# Fitting a nanobody to an SseB N-terminal domain

The target is an SseB protein N-terminal domain-containing protein from Thomasclavelia. Its site is a mostly helical surface where leucines and tyrosines lie among charged side chains. None of these binders has been made or tested, so structures and outcomes alike are computed.

Target sequence: MIYNYQNNNDLDSLRDILEYLKSNPVYIITKIKISKKRLLTLSKDEIKFLLENPVSIDNKLYFSIFSKKVSKYCLELKLIDYLKLMKKLNVNAIVIDHNLESRLFLSKDTIEYLKYIIAFK

Starting nanobody: QVQLQESGGGLVQPGGSLRLSCAASGSISSIYSSGWYRQVPGKERELVATIDDDGDTKFADSARGRFTISRGNAKNTVYLQMNNLKPEDTAVYYCWSFYFTDRPRFTWGQGTQVTVSS

A model of the two together, with the target as the first chain:
């Protein structure tokens, strides 16, 4: 389901990925074991160092998340948490599973929609 | 590319009704979701209602039971019917649309003032 949204950016695949992100946690890589509570108190530069984020792909910056655990040190985050990190990092786009050929990109407009929905609750 | 224009706002007494309209100009081929939010100066904006491409609707707790949201037959217009209005509903109401062209796009309108006062 999540892996069907690739080169076409069609509406049905977008619906599936949006429902996934709203309902499921995701993972980010960290250099050390760190709690979510401590993470939210760190500076922008400390977050960049510890999270290895954002990533640059074709000269564009993305917040890198994973659908499954991919290393010994991963943080499990919900949508509202990584939107907060993205705001701190001034990043308006997401790449999901960028280590796979089935990687997915979410553009600025999709992220704005997600922020709008979250902010209204 | 797509422009959204709200209309139907105004002054109304408590207990009254208003129907807001949101007309889209431009070509829209696929809509994922549309809706309304409202903003009171000095307060956080509030999602009021959403309607998806299948016609499913969701409402904020403050609007549930009093407001309804619908689309016109051509899907270029979204309506917010507001009944039993209260002073707390006073705000600028903005429509928004999340739609697909060659990529996902998010757009909102200029807003329309609703004032509920005796």
């Amino acid at each position: 389901m999540i892996y069907n949204y690739q080169n076409n950016n069609d509406l049905d695949s977008l619906r599936d990925i949006l429902e996934y992100l709203k309902s499921n946690p995701v993972y980010i890589i960290t250099k050390i074991k760190i709690s979510k509570k401590r993470l939210l108190t760190l500076s922008k530069d400390e977050i960049k160092f510890l999270l290895e984020n954002p990533v640059s792909i074709d000269n564009k910056l993305y917040f890198s998340i994973f659908s499954k655990k991919v290393s010994k040190y991963c943080l499990e985050l919900k949508l509202i948490d990584y939107l907060k990190l993205m705001k701190k990092l001034n990043v308006n786009a997401i790449v999901i599973d960028h280590n796979l050929e089935s990687r997915l990109f979410l553009s600025k407009d999709t992220i704005e929609y997600l922020k709008y929905i979250i902010a209204f609750k | 590319q797509v422009q959204l224009q709200e209309s139907g706002g105004g002054l109304v007494q408590p207990g009254g009704s208003l129907r807001l309209s949101c007309a889209a100009s431009g070509s829209i081929s696929s809509i994922y979701s549309s809706g309304w939010y409202r903003q009171v100066p000095g307060k956080e904006r509030e999602l009021v209602a959403t309607i998806d491409d299948d016609g499913d609707t969701k409402f904020a707790d403050s609007a549930r039971g009093r407001f309804t949201i619908s689309r016109g037959n051509a899907k270029n217009t979204v309506y917010l019917q507001m009944n039993n209005l209260k002073p707390e509903d006073t705000a600028v109401y903005y429509c928004w649309s999340f739609y697909f062209t060659d990529r996902p796009r998010f757009t909102w309108g200029q807003g329309t003032q609703v004032t509920v006062s005796s």

Numbering is sequential along each chain and follows no antibody scheme. Every change is in the binder, and each candidate is built on the current lead, the best design so far.

## The CDR1 and CDR3 loops

In the starting binder, Y32 in CDR1 rests against target L11, R15, L18 and Y113, while F100 in CDR3 meets target N9 and D10. Is Y32W + F100R a stronger binder than the current lead, or a weaker one?

Prediction: neither; it binds about equally. W32 meets target D10 and L11, and R100 only grazes target N9. The thinner contacts do not explain the tie. The lead stays.

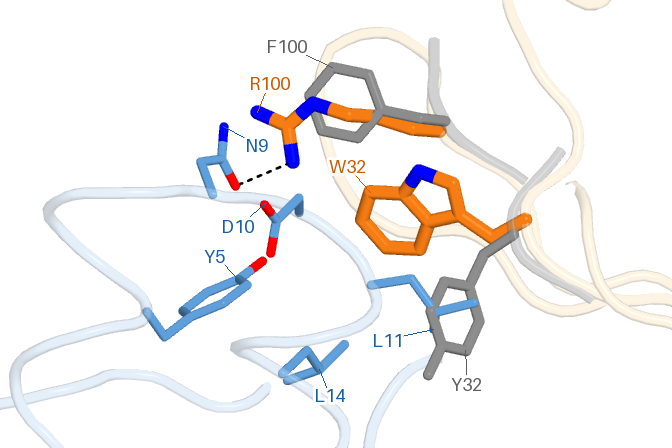
Y32W + F100R near target N9, D10 and L11, with the old binder overlaid on the new pose, old side chains gray, new ones orange and target residues blue. These views use one predicted model apiece and draw its polar contacts as dashes; the text goes by what most predictions agree on, which may be fewer bonds.

Binder Y32 still lies on that leucine patch, and W96 in CDR3 touches target Y113 and I117. Weaker or stronger: the binder with Y32F + W96Y?

Prediction: stronger. F32 keeps the old contacts and adds target L14, while Y96 retains only target I117. A ring without a hydroxyl may suit the greasy patch, though either change could be responsible. This becomes the lead.

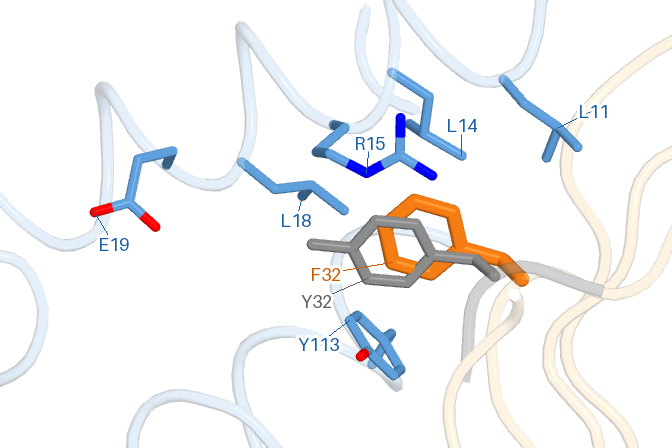
Y32F beside target L11, L14, R15, L18 and Y113.

Binder F100 now touches target N9, D10 and L11, and P104 in CDR3 skims target S107, D109 and T110. Does F100W + P104I gain or lose affinity?

Prediction: it loses a great deal. No reliable binding arrangement emerges, so contacts cannot explain the loss. Both changes are dropped.

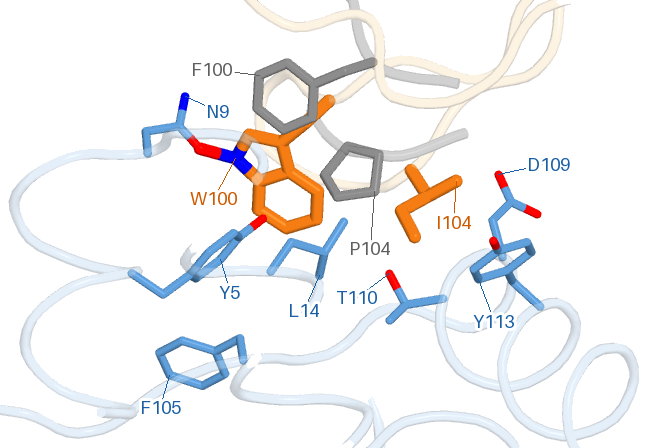
F100W + P104I near target N9, L14, D109, T110 and Y113.

Close to binder F100, D102 makes a backbone hydrogen bond with target N9. What's the verdict on F100W + D102E?

Prediction: unfavourable, with much weaker binding. W100 touches target N9 and D10 but misses L11, and E102 finds no lasting partner. Binder F32 also loses target L14, and binder Y37 loses target F120. The larger side chains may unsettle the loop together. The lead stays.

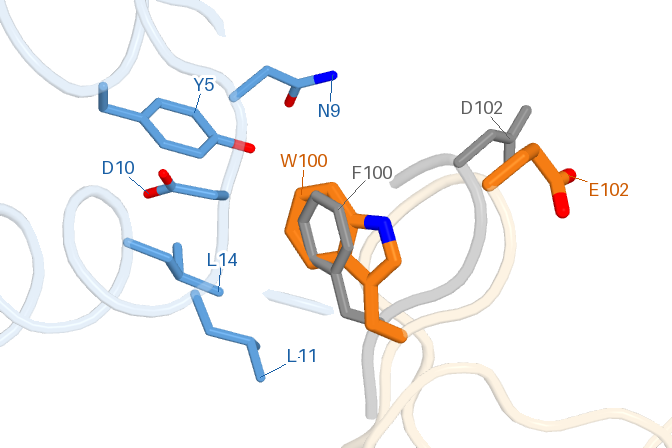
F100W + D102E near target N9, D10 and L11.

Binder S33 in CDR1 touches target Y113. F106 in CDR3 lies against target D109, E112, Y113 and I117, with a backbone hydrogen bond to D109. Does S33L + F106L make a stronger binder or a weaker one?

Prediction: a much weaker one. The complex cannot be modelled with confidence. Crowding at 33 or loss of the broad ring at 106 could be responsible. Neither change is kept.

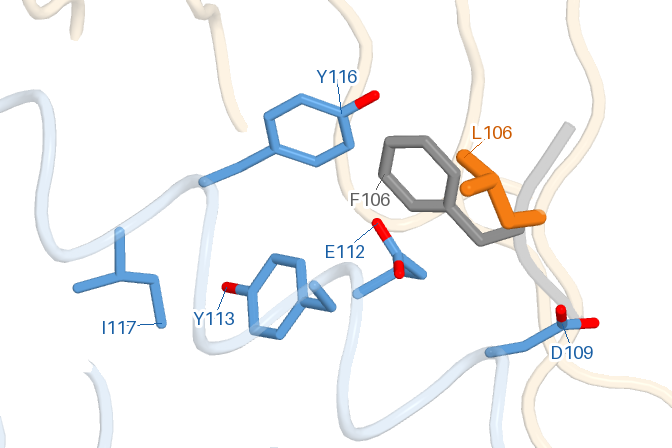
F106L near target D109, E112, Y113 and I117.

## CDR2 and the surrounding contacts

Binder T50 in CDR2 only brushes target I117, and P104 sits lightly by target S107, D109 and T110. Weaker or stronger with T50F + P104I?

Prediction: stronger. F50 covers target Y113, I117 and F120, while I104 nestles among target L11, L14, D109, T110 and Y113. The binder shifts: its R45 hydrogen-bonds to target Y116, its L47 meets the same tyrosine, and its K58 reaches target F120. Binder F32 gives up target L14, R15 and L18.

Turning two marginal contacts into broad hydrophobic ones probably outweighs that loss. P104I fared badly alongside F100W, so its companions seem to matter. This becomes the lead.

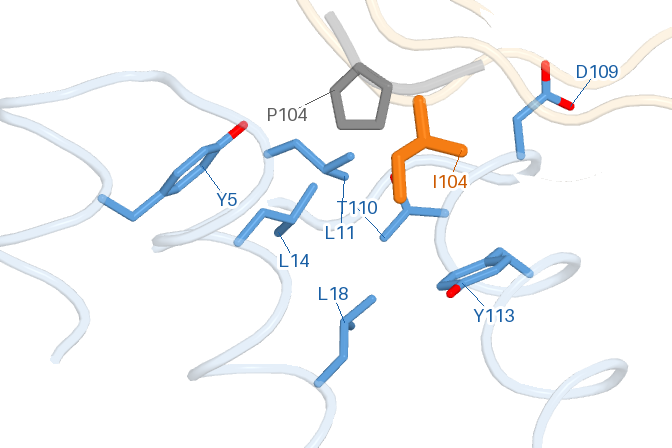
P104I among target L11, L14, D109, T110 and Y113.

Binder F32 now touches target L11 and Y113, and K58 in CDR2 leans on target F120. Does F32Y + K58R gain or lose affinity?

Prediction: it loses heavily. Y32 adds target R15 and R58 still meets target F120, but binder F50 loses target I117. The added hydroxyl or the bulkier charged group may disturb the hydrophobic fit. The lead stays.

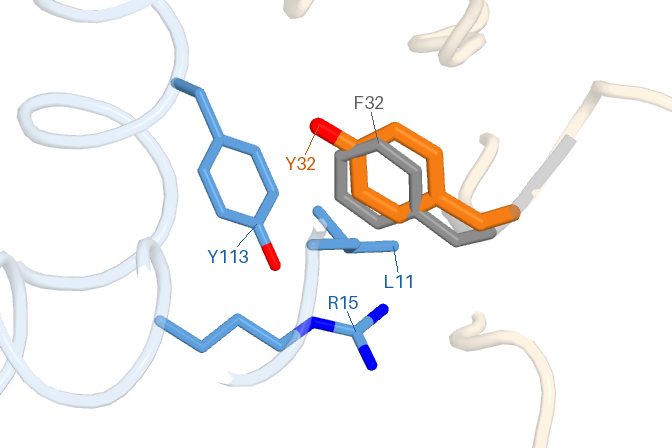
F32Y beside target L11, R15 and Y113.

Binder Y96 now rests on target Y116, and I104 occupies the patch around target L11, L14 and Y113. What's the verdict on Y96W + I104P?

Prediction: unfavourable, with far weaker binding. W96 adds target Y113, but P104 touches only target Y5. Binder F50 loses target Y113, and binder F98 trades target E112 and Y116 for L14. Despite added CDR1 contacts, these reversions seem to undo the fit around F50. Both are dropped.

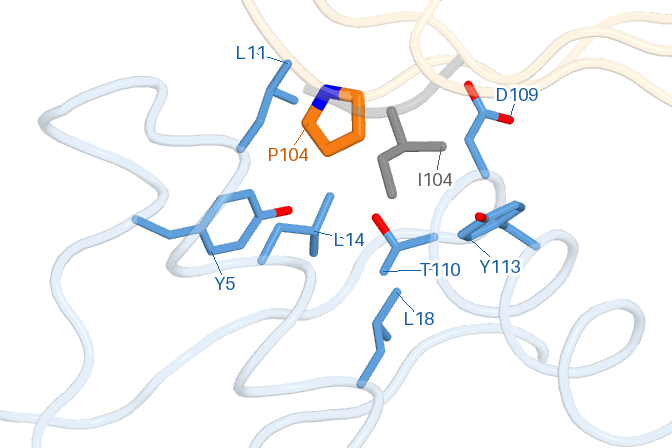
I104P near target Y5, L11, L14 and Y113.

Binder K58 lies against target F120, while R103 in CDR3 just reaches target S107. Is K58N + R103N a stronger binder or a weaker one?

Prediction: a far weaker one. N58 still meets target F120, N103 has no regular partner, and binder R45 loses its hydrogen bond to target Y116. Removing two positive charges might matter near the site's acidic residues, but the contacts explain little. The lead stays.

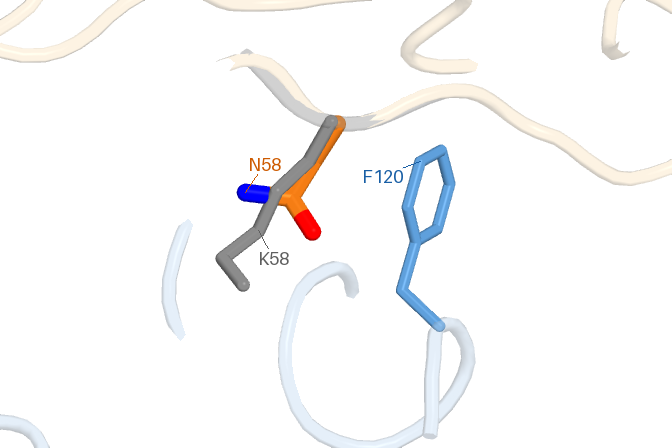
K58N beside target F120, with the old binder overlaid on the new pose.

Binder S33 grazes target Y113, and D102 lightly touches target Y5 and N9. Weaker or stronger with S33I + D102N?

Prediction: much weaker. N102 keeps its faint contacts, and I33 presses against target Y113 and Y116. Binder F50, however, loses target Y113 and I117, and the bond from binder R45 disappears. A bulky residue at 33 may displace its neighbours, which would also fit the S33L candidate. Neither change is kept.

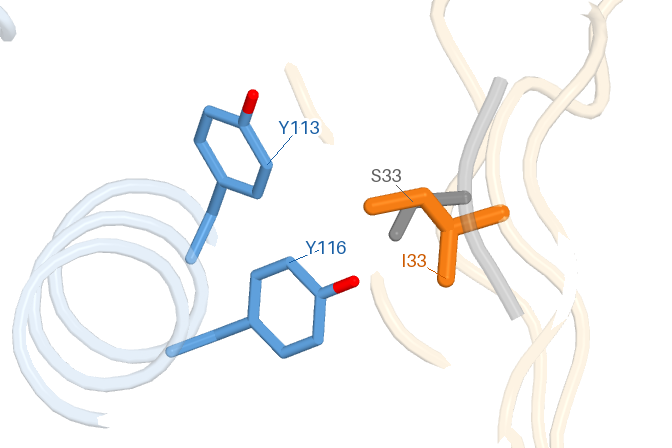
S33I against target Y113 and Y116.

## The aromatic contacts and their neighbours

Binder S33 remains at the edge of target Y113, and F100 touches target N9, D10 and L11. Does S33A + F100W gain or lose affinity?

Prediction: it gains. A33 still only skims target Y113, while W100 meets target D10, L11 and L14. The larger ring may cover the leucines better. Both earlier F100W candidates did poorly, so any benefit probably depends on the shifted pose or on A33. This becomes the lead.

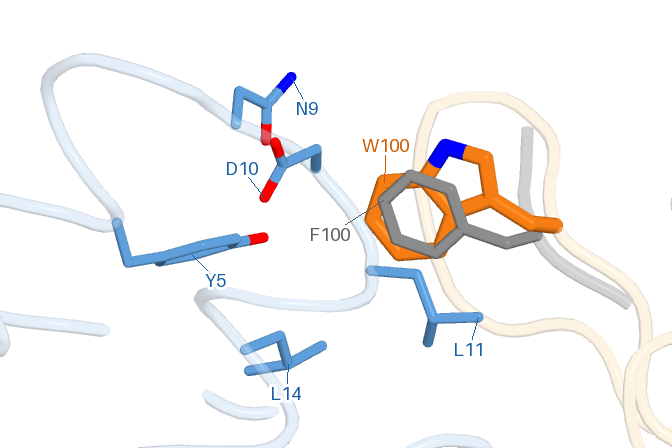
F100W beside target D10, L11 and L14.

Binder F32 touches target L11 and Y113, and F98 in CDR3 spans target E112, Y113 and Y116. What's the verdict on F32L + F98L?

Prediction: unfavourable, with much weaker binding. No trustworthy pose is found. Leucine is hydrophobic too, so the size or flatness of one or both rings may be what counts. The lead stays.

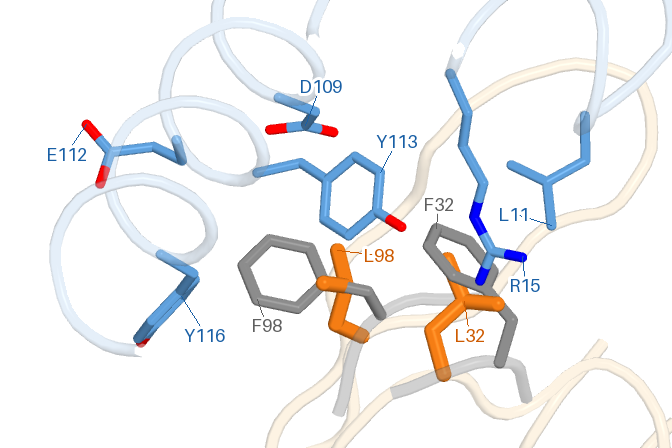
F32L + F98L near target L11, E112, Y113 and Y116.

Binder Y96 sits on target Y116, and I104 contacts target L11, L14, D109, T110 and Y113. Is Y96W + I104L a stronger binder or a weaker one?

Prediction: a much weaker one. W96 moves to target Y113, and L104 reaches only target Y5 and L14. Binder F32 regains target L14, R15 and L18, but binder F50 loses target Y113 and binder F98 loses target E112 and Y116. The earlier Y96W candidate suffered those same losses, so the tryptophan is as plausible a cause as removing isoleucine. Both changes are dropped.

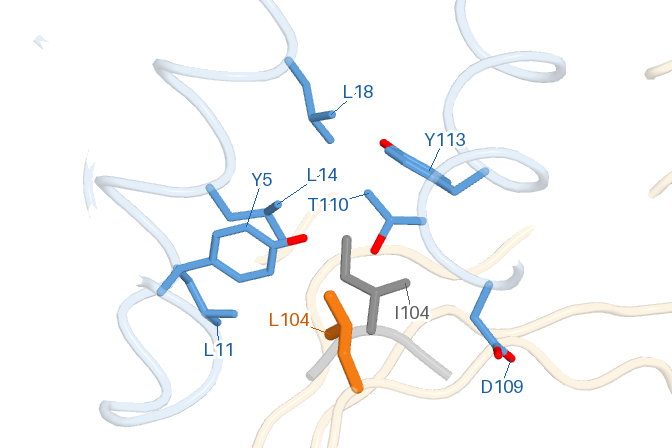
I104L near target Y5, L11, L14 and Y113.

Binder W100 covers target D10, L11 and L14. Binder F106 touches target D109, E112 and Y116, with its backbone bonded to D109. Weaker or stronger with W100H + F106M?

Prediction: weaker. H100 gains a hydrogen bond to the backbone of target N9 but loses L14. M106 keeps the backbone bond but loses target E112. The new polar contact apparently cannot repay the reduced coverage. The lead stays.

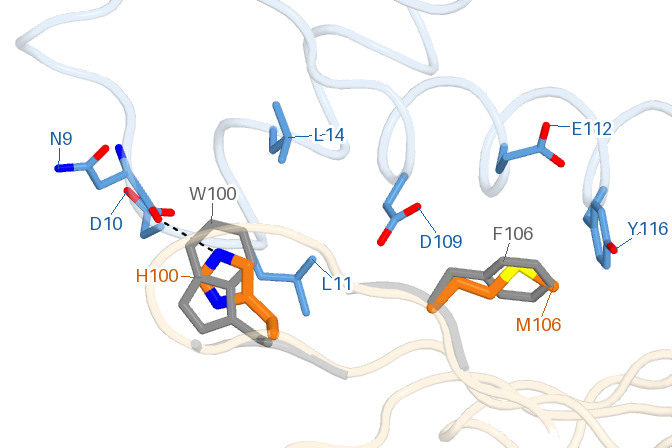
W100H + F106M near target N9, L11, D109 and Y116.

Binder F98 lies across target E112, Y113 and Y116, while D102 brushes target N9. Does F98W + D102E gain or lose affinity?

Prediction: it loses substantially. W98 keeps the same partners, E102 has no persistent contact, and binder F32 gains target R15. Binder F106, though, loses target E112 and D109, including the backbone bond. The larger ring may push F106 aside, although D102E also appeared in an earlier poor candidate. Neither change is kept.

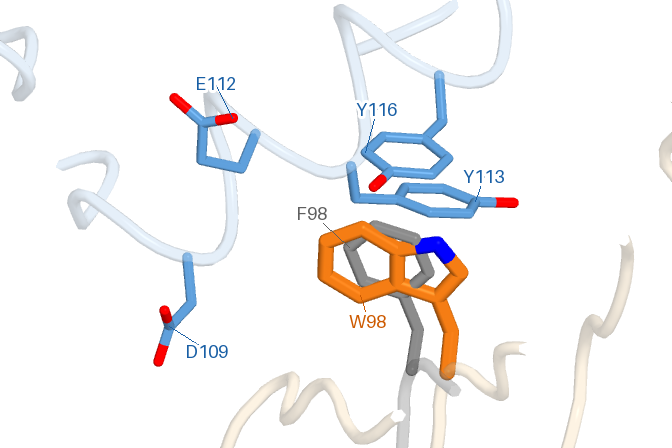
F98W near target D109, E112, Y113 and Y116.

Binder F98 and F106 both touch target E112 and Y116; F98 also meets target Y113, and F106 target D109. What's the verdict on F98Y + F106Y?

Prediction: unfavourable, with far weaker binding. Y98 hydrogen-bonds to the backbone of target E112 and Y113. Y106 bonds to target Y116 but loses E112, and binder R45 loses its own bond to that tyrosine. Burying hydroxyls strips them of water, a cost the new bonds may not recover. The lead stays.

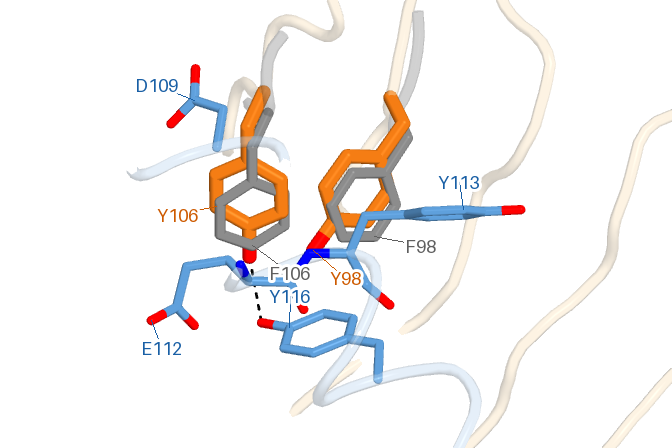
F98Y + F106Y beside target D109, E112, Y113 and Y116.

## The whole interface

The best design carries Y32F + S33A + T50F + W96Y + F100W + P104I. It is predicted to bind far better than the starting nanobody, with a confidently modelled interface.

Final sequence: QVQLQESGGGLVQPGGSLRLSCAASGSISSIFASGWYRQVPGKERELVAFIDDDGDTKFADSARGRFTISRGNAKNTVYLQMNNLKPEDTAVYYCYSFYWTDRIRFTWGQGTQVTVSS

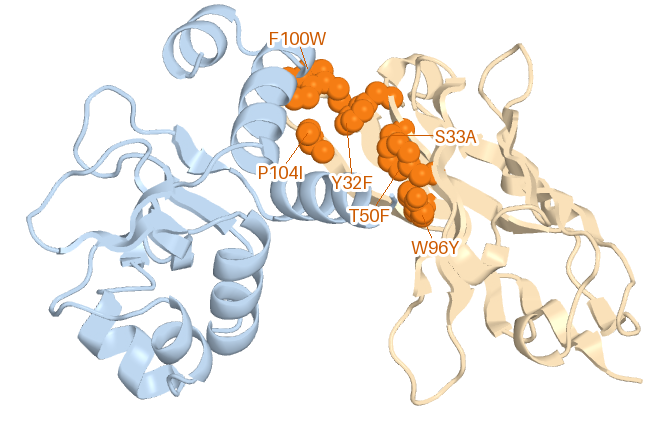
The final complex, with the target pale blue, the binder pale orange and side chains that differ from the start as orange spheres.

The predictions favor close hydrophobic coverage of two adjoining patches. Around target L11 and L14, they favor binder W100 and I104, with F32 bridging target L11 and Y113. Along target Y113, Y116, I117 and F120, they favor aromatic rings: binder F50, Y96, F98 and F106, supported by framework L47. Binder position 33 appears best kept small.

Polar contacts frame this core in the model. Binder E44 forms a salt bridge with target K87, binder D53 with target R15, and binder R45 with target E112. That arginine also hydrogen-bonds to target Y116, and the backbone of binder F106 bonds to target D109.

The predictions disfavor bulk at binder position 33, tryptophan at 96, replacing the phenylalanines at 98 and 106, and altering D102. They also disfavor both tried replacements of binder K58, despite the like charge of target K22 nearby. All changes came in pairs, so these preferences are inferences. The broadest one is to avoid gaining a local contact at the expense of the neighbouring fit.